# Refining a minibinder against a Campylobacter restriction endonuclease

The target is a restriction endonuclease from Campylobacter, or possibly one domain of it. Enzymes of this class cut DNA.

Target sequence: MILNAGYCRFKCCRYNYKKFFAKLVINRQVKHYEQTLLWCKIFLLGNSFTPHKGDDLAFALLFDMNALFESYVGNFIKKKRADVSLQHSAKHLIEDPKSFRLRPDIFLKDKFIADTKWKIIKTKDDISQADLYQLYAYGKKYNCGKLYLIYPKIDGIKQEFMKFEYEKDMQLEILYFDLENDSKNDKLIENLLA

The site combines a strand running from L57 to L61, a helical surface bearing M65, L68, F69 and Y72, and loops carrying W118, I120 and L179, with charged residues such as E180 and D182 nearby. The binder is a miniprotein of 89 residues.

Starting binder: MKKEEFKLYSLLIVKFFREQGASEDYLERLKAGFREALNDPEADELSSVLILIISPQPGGVRVTQENVIEIRAADGSVKYIRVRSSRDQ

All structures and binding effects described here are computed, and none has been measured. Each variant is built on the best design so far, called the template, and compared with it. The first template is the starting binder, which the modelling cannot place reliably on the target.

## The binder's helix 1 and its strands

With S86D, predicted binding holds about level. The replacement puts a negative charge in place of a small hydroxyl group on binder strand 3. The binder's position stays uncertain, and the template is unchanged.

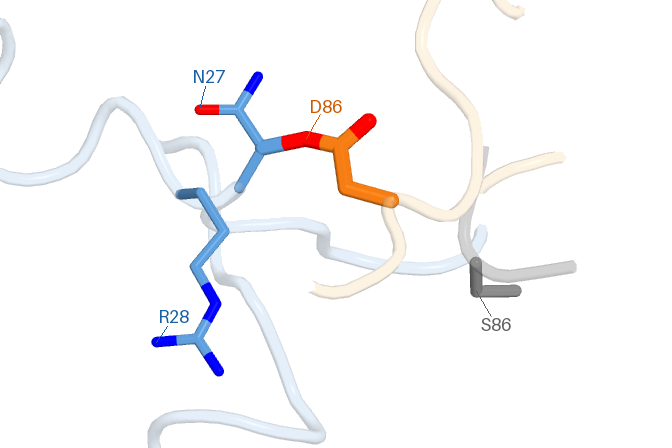
S86D near target N27 and R28, with the old binder laid onto the new pose; close-ups show old side chains in gray, new ones in orange and target residues in blue. These views use one predicted model apiece and draw its polar contacts as dashes; the text goes by what most predictions agree on, which may be fewer bonds.

The Y9V/K15R/S48P variant is predicted to bind more weakly than the template. Helix 1 loses an aromatic ring but keeps its positive charge at position 15, while strand 1 gains a proline, which lacks the amide hydrogen used in strand pairing. That could unsettle the sheet, but there are no dependable contacts to judge by. The variant is dropped.

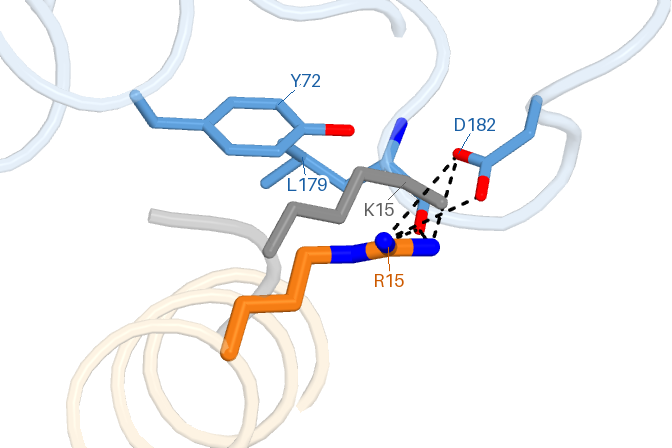
K15R shown with target Y72, L179 and D182.

Against the target, L8W/L12E/L46V is computed to perform worse than the template and is set aside. Two helix 1 leucines become a bulky ring and an acid, and a strand 1 leucine shrinks. The complex remains too uncertain to show which replacement matters.

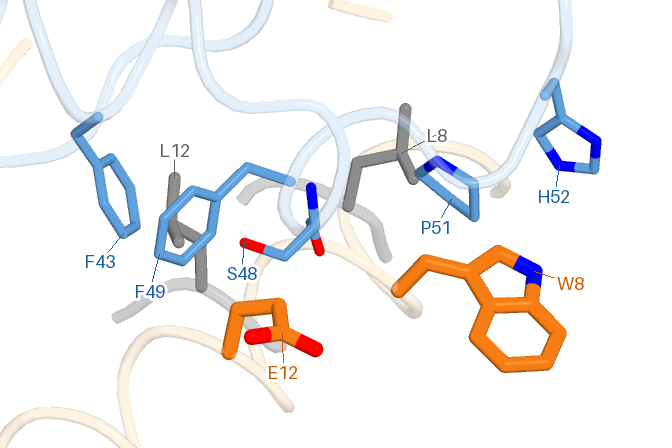
L8W and L12E near target F43, F49 and H52, with the old binder laid onto the new pose.

For L8E/I53V/E66D, predicted binding worsens. Position 8 trades a hydrophobic side chain for a charge, while residues in strands 1 and 2 each lose a carbon. No clear binding mode emerges to explain the decline, and the template stays.

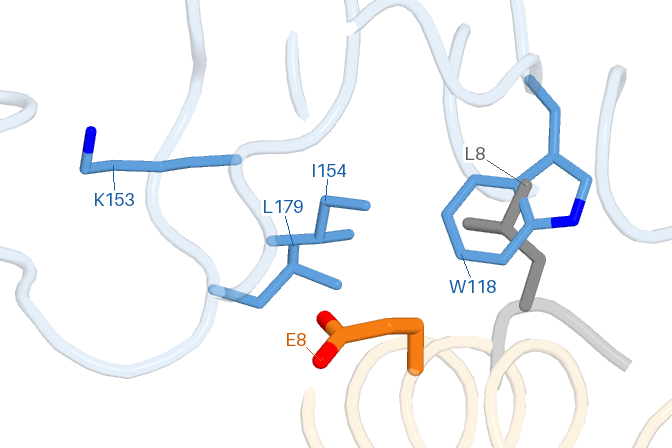
L8E near target W118, I154 and L179, with the old binder laid onto the new pose.

The Y9L/L12R/F17W binder is expected to bind more weakly than the template. All three replacements lie in helix 1, and the arginine puts a long, positive side chain where leucine offers only hydrocarbon. Its placement is again unresolved, and none of the three is kept.

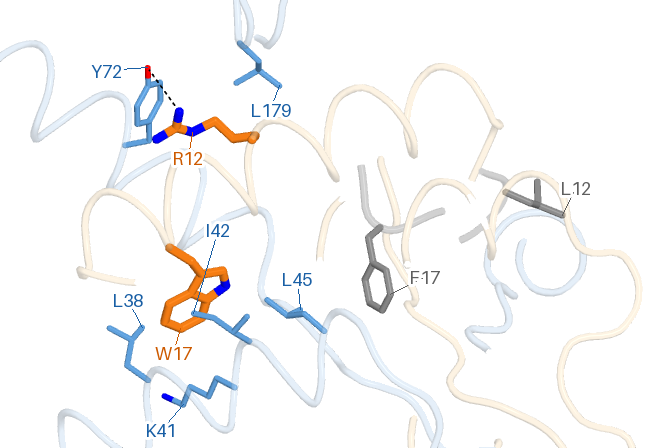
L12R and F17W near target L38, I42, Y72 and L179, with the old binder laid onto the new pose.

K7Y/E66N/S85N performs on par with the template in the predictions. It removes a positive charge from helix 1 and a negative one from strand 2, and adds an amide to strand 3. A tie between two poorly placed binders says little about these positions, so the template remains.

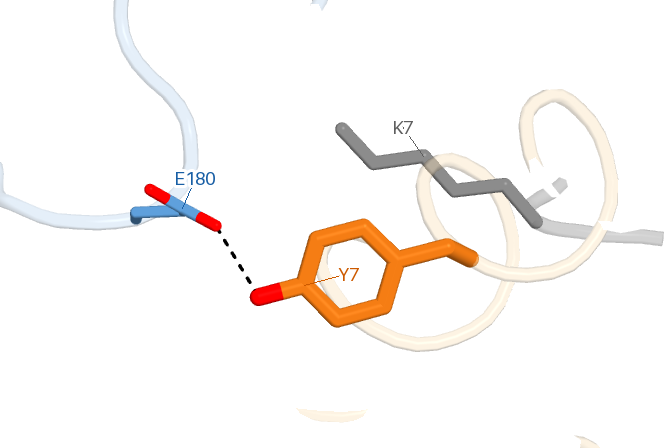
K7Y near target E180, with the old binder laid onto the new pose.

With L12K/F16M/L52M, computed binding worsens, and the variant is discarded. Flexible methionines enter helix 1 and strand 1, with no settled interface to interpret. All three variants that put a charge at position 12 have lost ground, suggesting a preference for a nonpolar residue, although each carries other replacements.

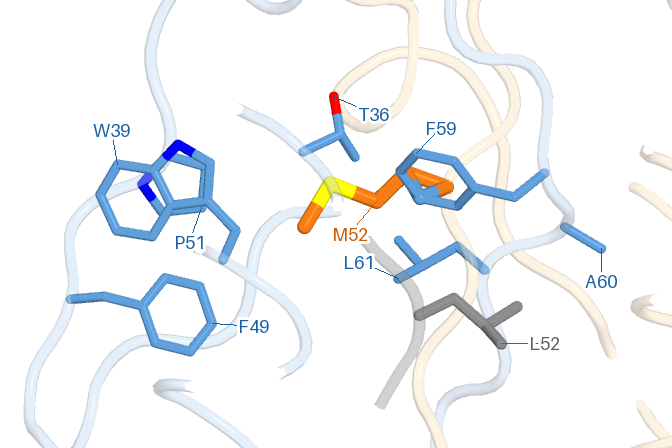
L52M near target W39, F59 and L61, with the old binder laid onto the new pose.

The L12V/L52F/S86W variant is predicted to bind far more strongly than the template and takes its place. A defined complex now appears. In helix 1, binder V12 rests against target M65, L68, W118 and L179, a nonpolar patch well suited to a hydrocarbon side chain. In strand 1, binder F52 forms a backbone hydrogen bond with target F59 and lays its ring against F59 and L61. Binder W86, on strand 3, makes no lasting contact with the target. Because the three arrive together, the gain cannot be assigned to any one.

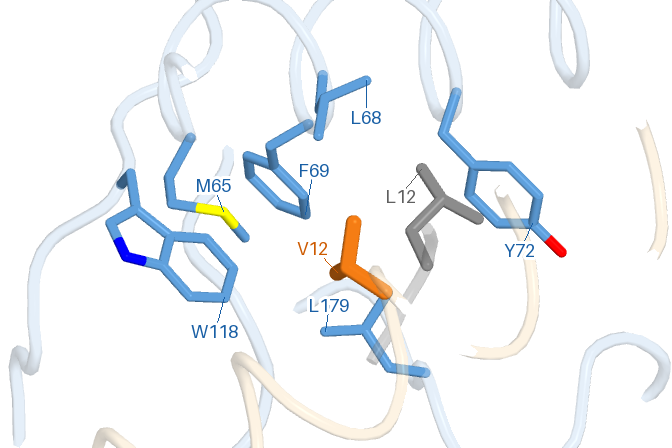
L12V shown with target M65, L68, F69, Y72, W118 and L179.

## Around target W118 and the start of binder strand 1

V12L, which restores the original leucine, is modelled to perform better than the template and becomes the new one. Leucine keeps all of valine's partners and also reaches target F69 and Y72. The binder shifts, bringing its E4 against target I120, its I13 against M65 and its E19 against Y72. This single replacement shows that leucine is favored over valine here, probably because it fills the patch more fully and suits a helix better. It also suggests that the previous gain arose from L52F, S86W or both.

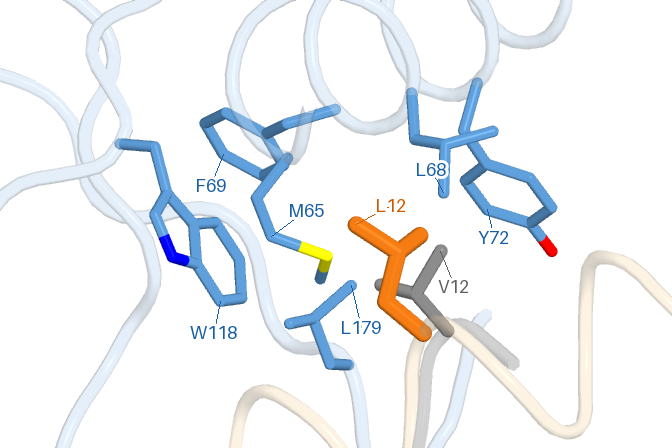
V12L shown with target M65, L68, F69, Y72, W118 and L179.

With S47F, predicted binding worsens sharply. Binder S47, in strand 1, has no persistent target contact, yet a phenylalanine there leaves the whole complex ill defined. Lost contacts at this position cannot be the cause; the large ring may instead disturb the binder's fold or its approach. Serine stays.

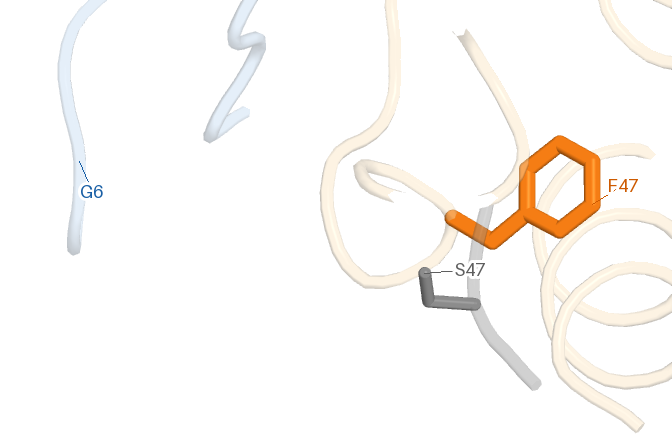
S47F shown with target G6.

The L8I/L12F/K15Q binder is expected to bind far more weakly than the template and is rejected. All three positions are in helix 1. Binder I8 still meets target W118 and I154 but loses P152, and F12 touches the same residues as the leucine it replaces. The largest visible change is at position 15. The lysine lies along target Y72 and L179, hydrogen bonds to the L179 backbone and forms a salt bridge with D182, whereas the shorter, neutral glutamine only grazes Y72.

As the binder moves, its E5 gains a hydrogen bond to target W118, but its K7 loses a salt bridge with E180, and its I13 and F17 leave M65 and F63. Losing the lysine's interactions is a plausible cause, though the other two replacements may contribute.

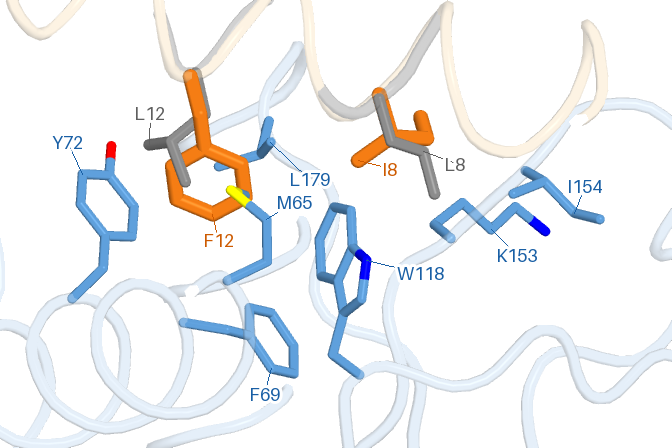
L12F and L8I near target M65, F69, Y72, W118, I154 and L179, with the old binder laid onto the new pose.

## The paired strands and the flanks of helix 1

E5Q/I53F/E70W is computed to perform worse than the template, which is retained. In helix 1, binder Q5 touches target I120 just as the glutamate does. In strand 1, position 53 gives up target D56 for T50 and A58, and on strand 2, W70 brushes target L38 and W39 where glutamate makes no regular contact. The binder shifts, perhaps to accommodate the larger rings, and their new contacts bring no net benefit.

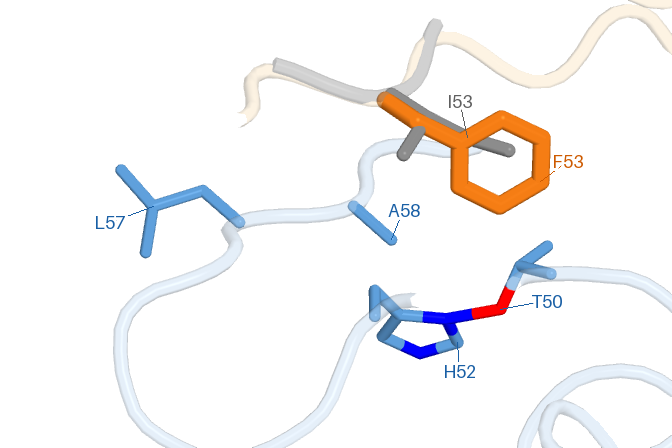
I53F near target T50, H52, L57 and A58, with the old binder laid onto the new pose.

For Y9E/L11I/I54F, predicted binding worsens. In helix 1, binder E9 still meets target M65, though an acid is a less natural partner for methionine, and I11 keeps L179 and E180. In strand 1, F54 preserves the backbone hydrogen bond to target L57 but moves its side chain contact from L57 to F59. The binder repositions, its E4 leaves target I120, and the salt bridges from its K7 to E180 and its K15 to D182 both break. These more distant losses may explain the decline, and the variant is not kept.

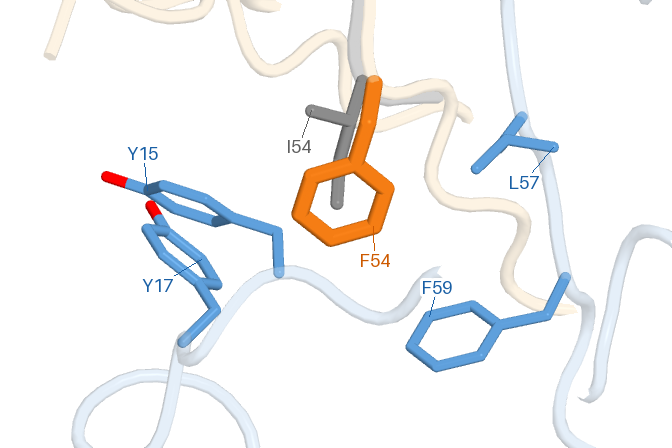
I54F near target Y15, Y17, L57 and F59, with the old binder laid onto the new pose.

The V68E variant is predicted to bind far more weakly than the template. Binder V68, in strand 2, does not consistently touch the target, but with glutamate there the binder can no longer be placed with confidence. Valine favors strands and tolerates burial, so a charge may undermine the sheet that supports strand 1. Valine is retained.

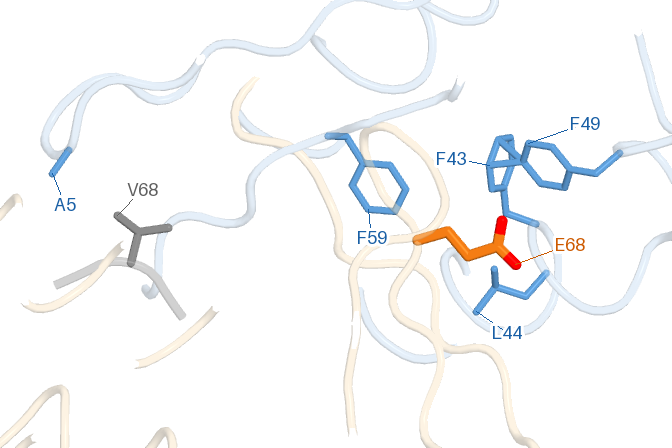
V68E near target F43, L44, F49 and F59, with the variant laid onto the earlier design's pose.

Against the target, F16H/L46F/F52L is modelled to perform better than the template and replaces it. In helix 1, binder H16 keeps target L68 but loses F63. In strand 1, position 46 stays clear of the target with either residue, and the restored L52 keeps its backbone hydrogen bond to F59 while its side chain touches only L61. The binder shifts, but the contacts at these positions do not explain the gain, and no replacement is tested alone.

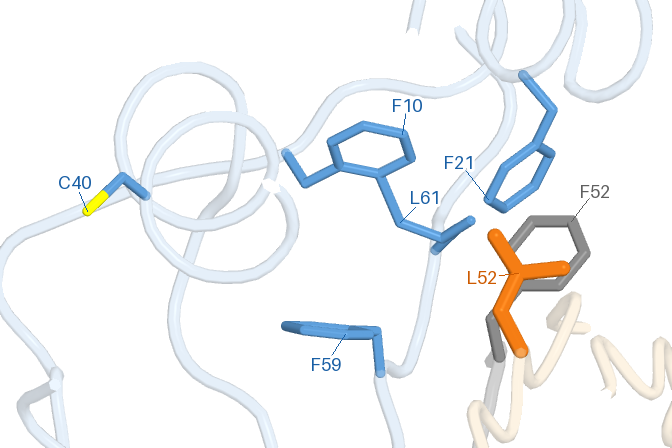
F52L shown with target F10, F21, C40, F59 and L61.

## The whole interface

The best design overall is this last template, which has a confidently modelled interface and is predicted to bind far better than the starting binder.

Final binder: MKKEEFKLYSLLIVKHFREQGASEDYLERLKAGFREALNDPEADEFSSVLILIISPQPGGVRVTQENVIEIRAADGSVKYIRVRSWRDQ

With positions 12 and 52 back to leucine, it differs from the start only by F16H, L46F and S86W. Of these, only H16 touches the target, so the improvement may partly reflect how the binder folds or presents its surface.

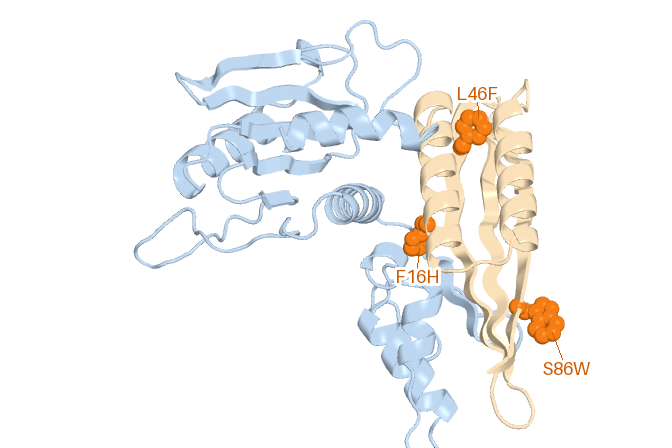
The final complex, with the target in pale blue, the binder in pale orange and side chains that differ from the start as orange spheres.

The predictions favor a binder that engages this target with both a helix and a strand. On the helix, L12 sits among target M65, L68, F69, Y72, W118 and L179, where leucine is preferred to valine. Binder L8 covers target W118, I120, P152 and I154, and Y9, L11, I13 and F17 extend the largely nonpolar face. Complementary charges line its edge: binder K15 pairs with target D182, K7 with D155 and E180, and E4 with K122.

On the strand, binder L50, L52 and I54 make backbone hydrogen bonds with target L61, F59 and L57, and their aliphatic side chains meet target F59, L61 and F63. Aromatic rings are not required along this stretch.

The predictions argue most clearly against phenylalanine at binder position 47 and glutamate at 68, although neither original residue contacts the target. More tentatively, since the evidence comes from combined replacements, they disfavor charges at 8 and 12, bulky rings at 53 and 54, and changes that break the salt bridges of K7 and K15.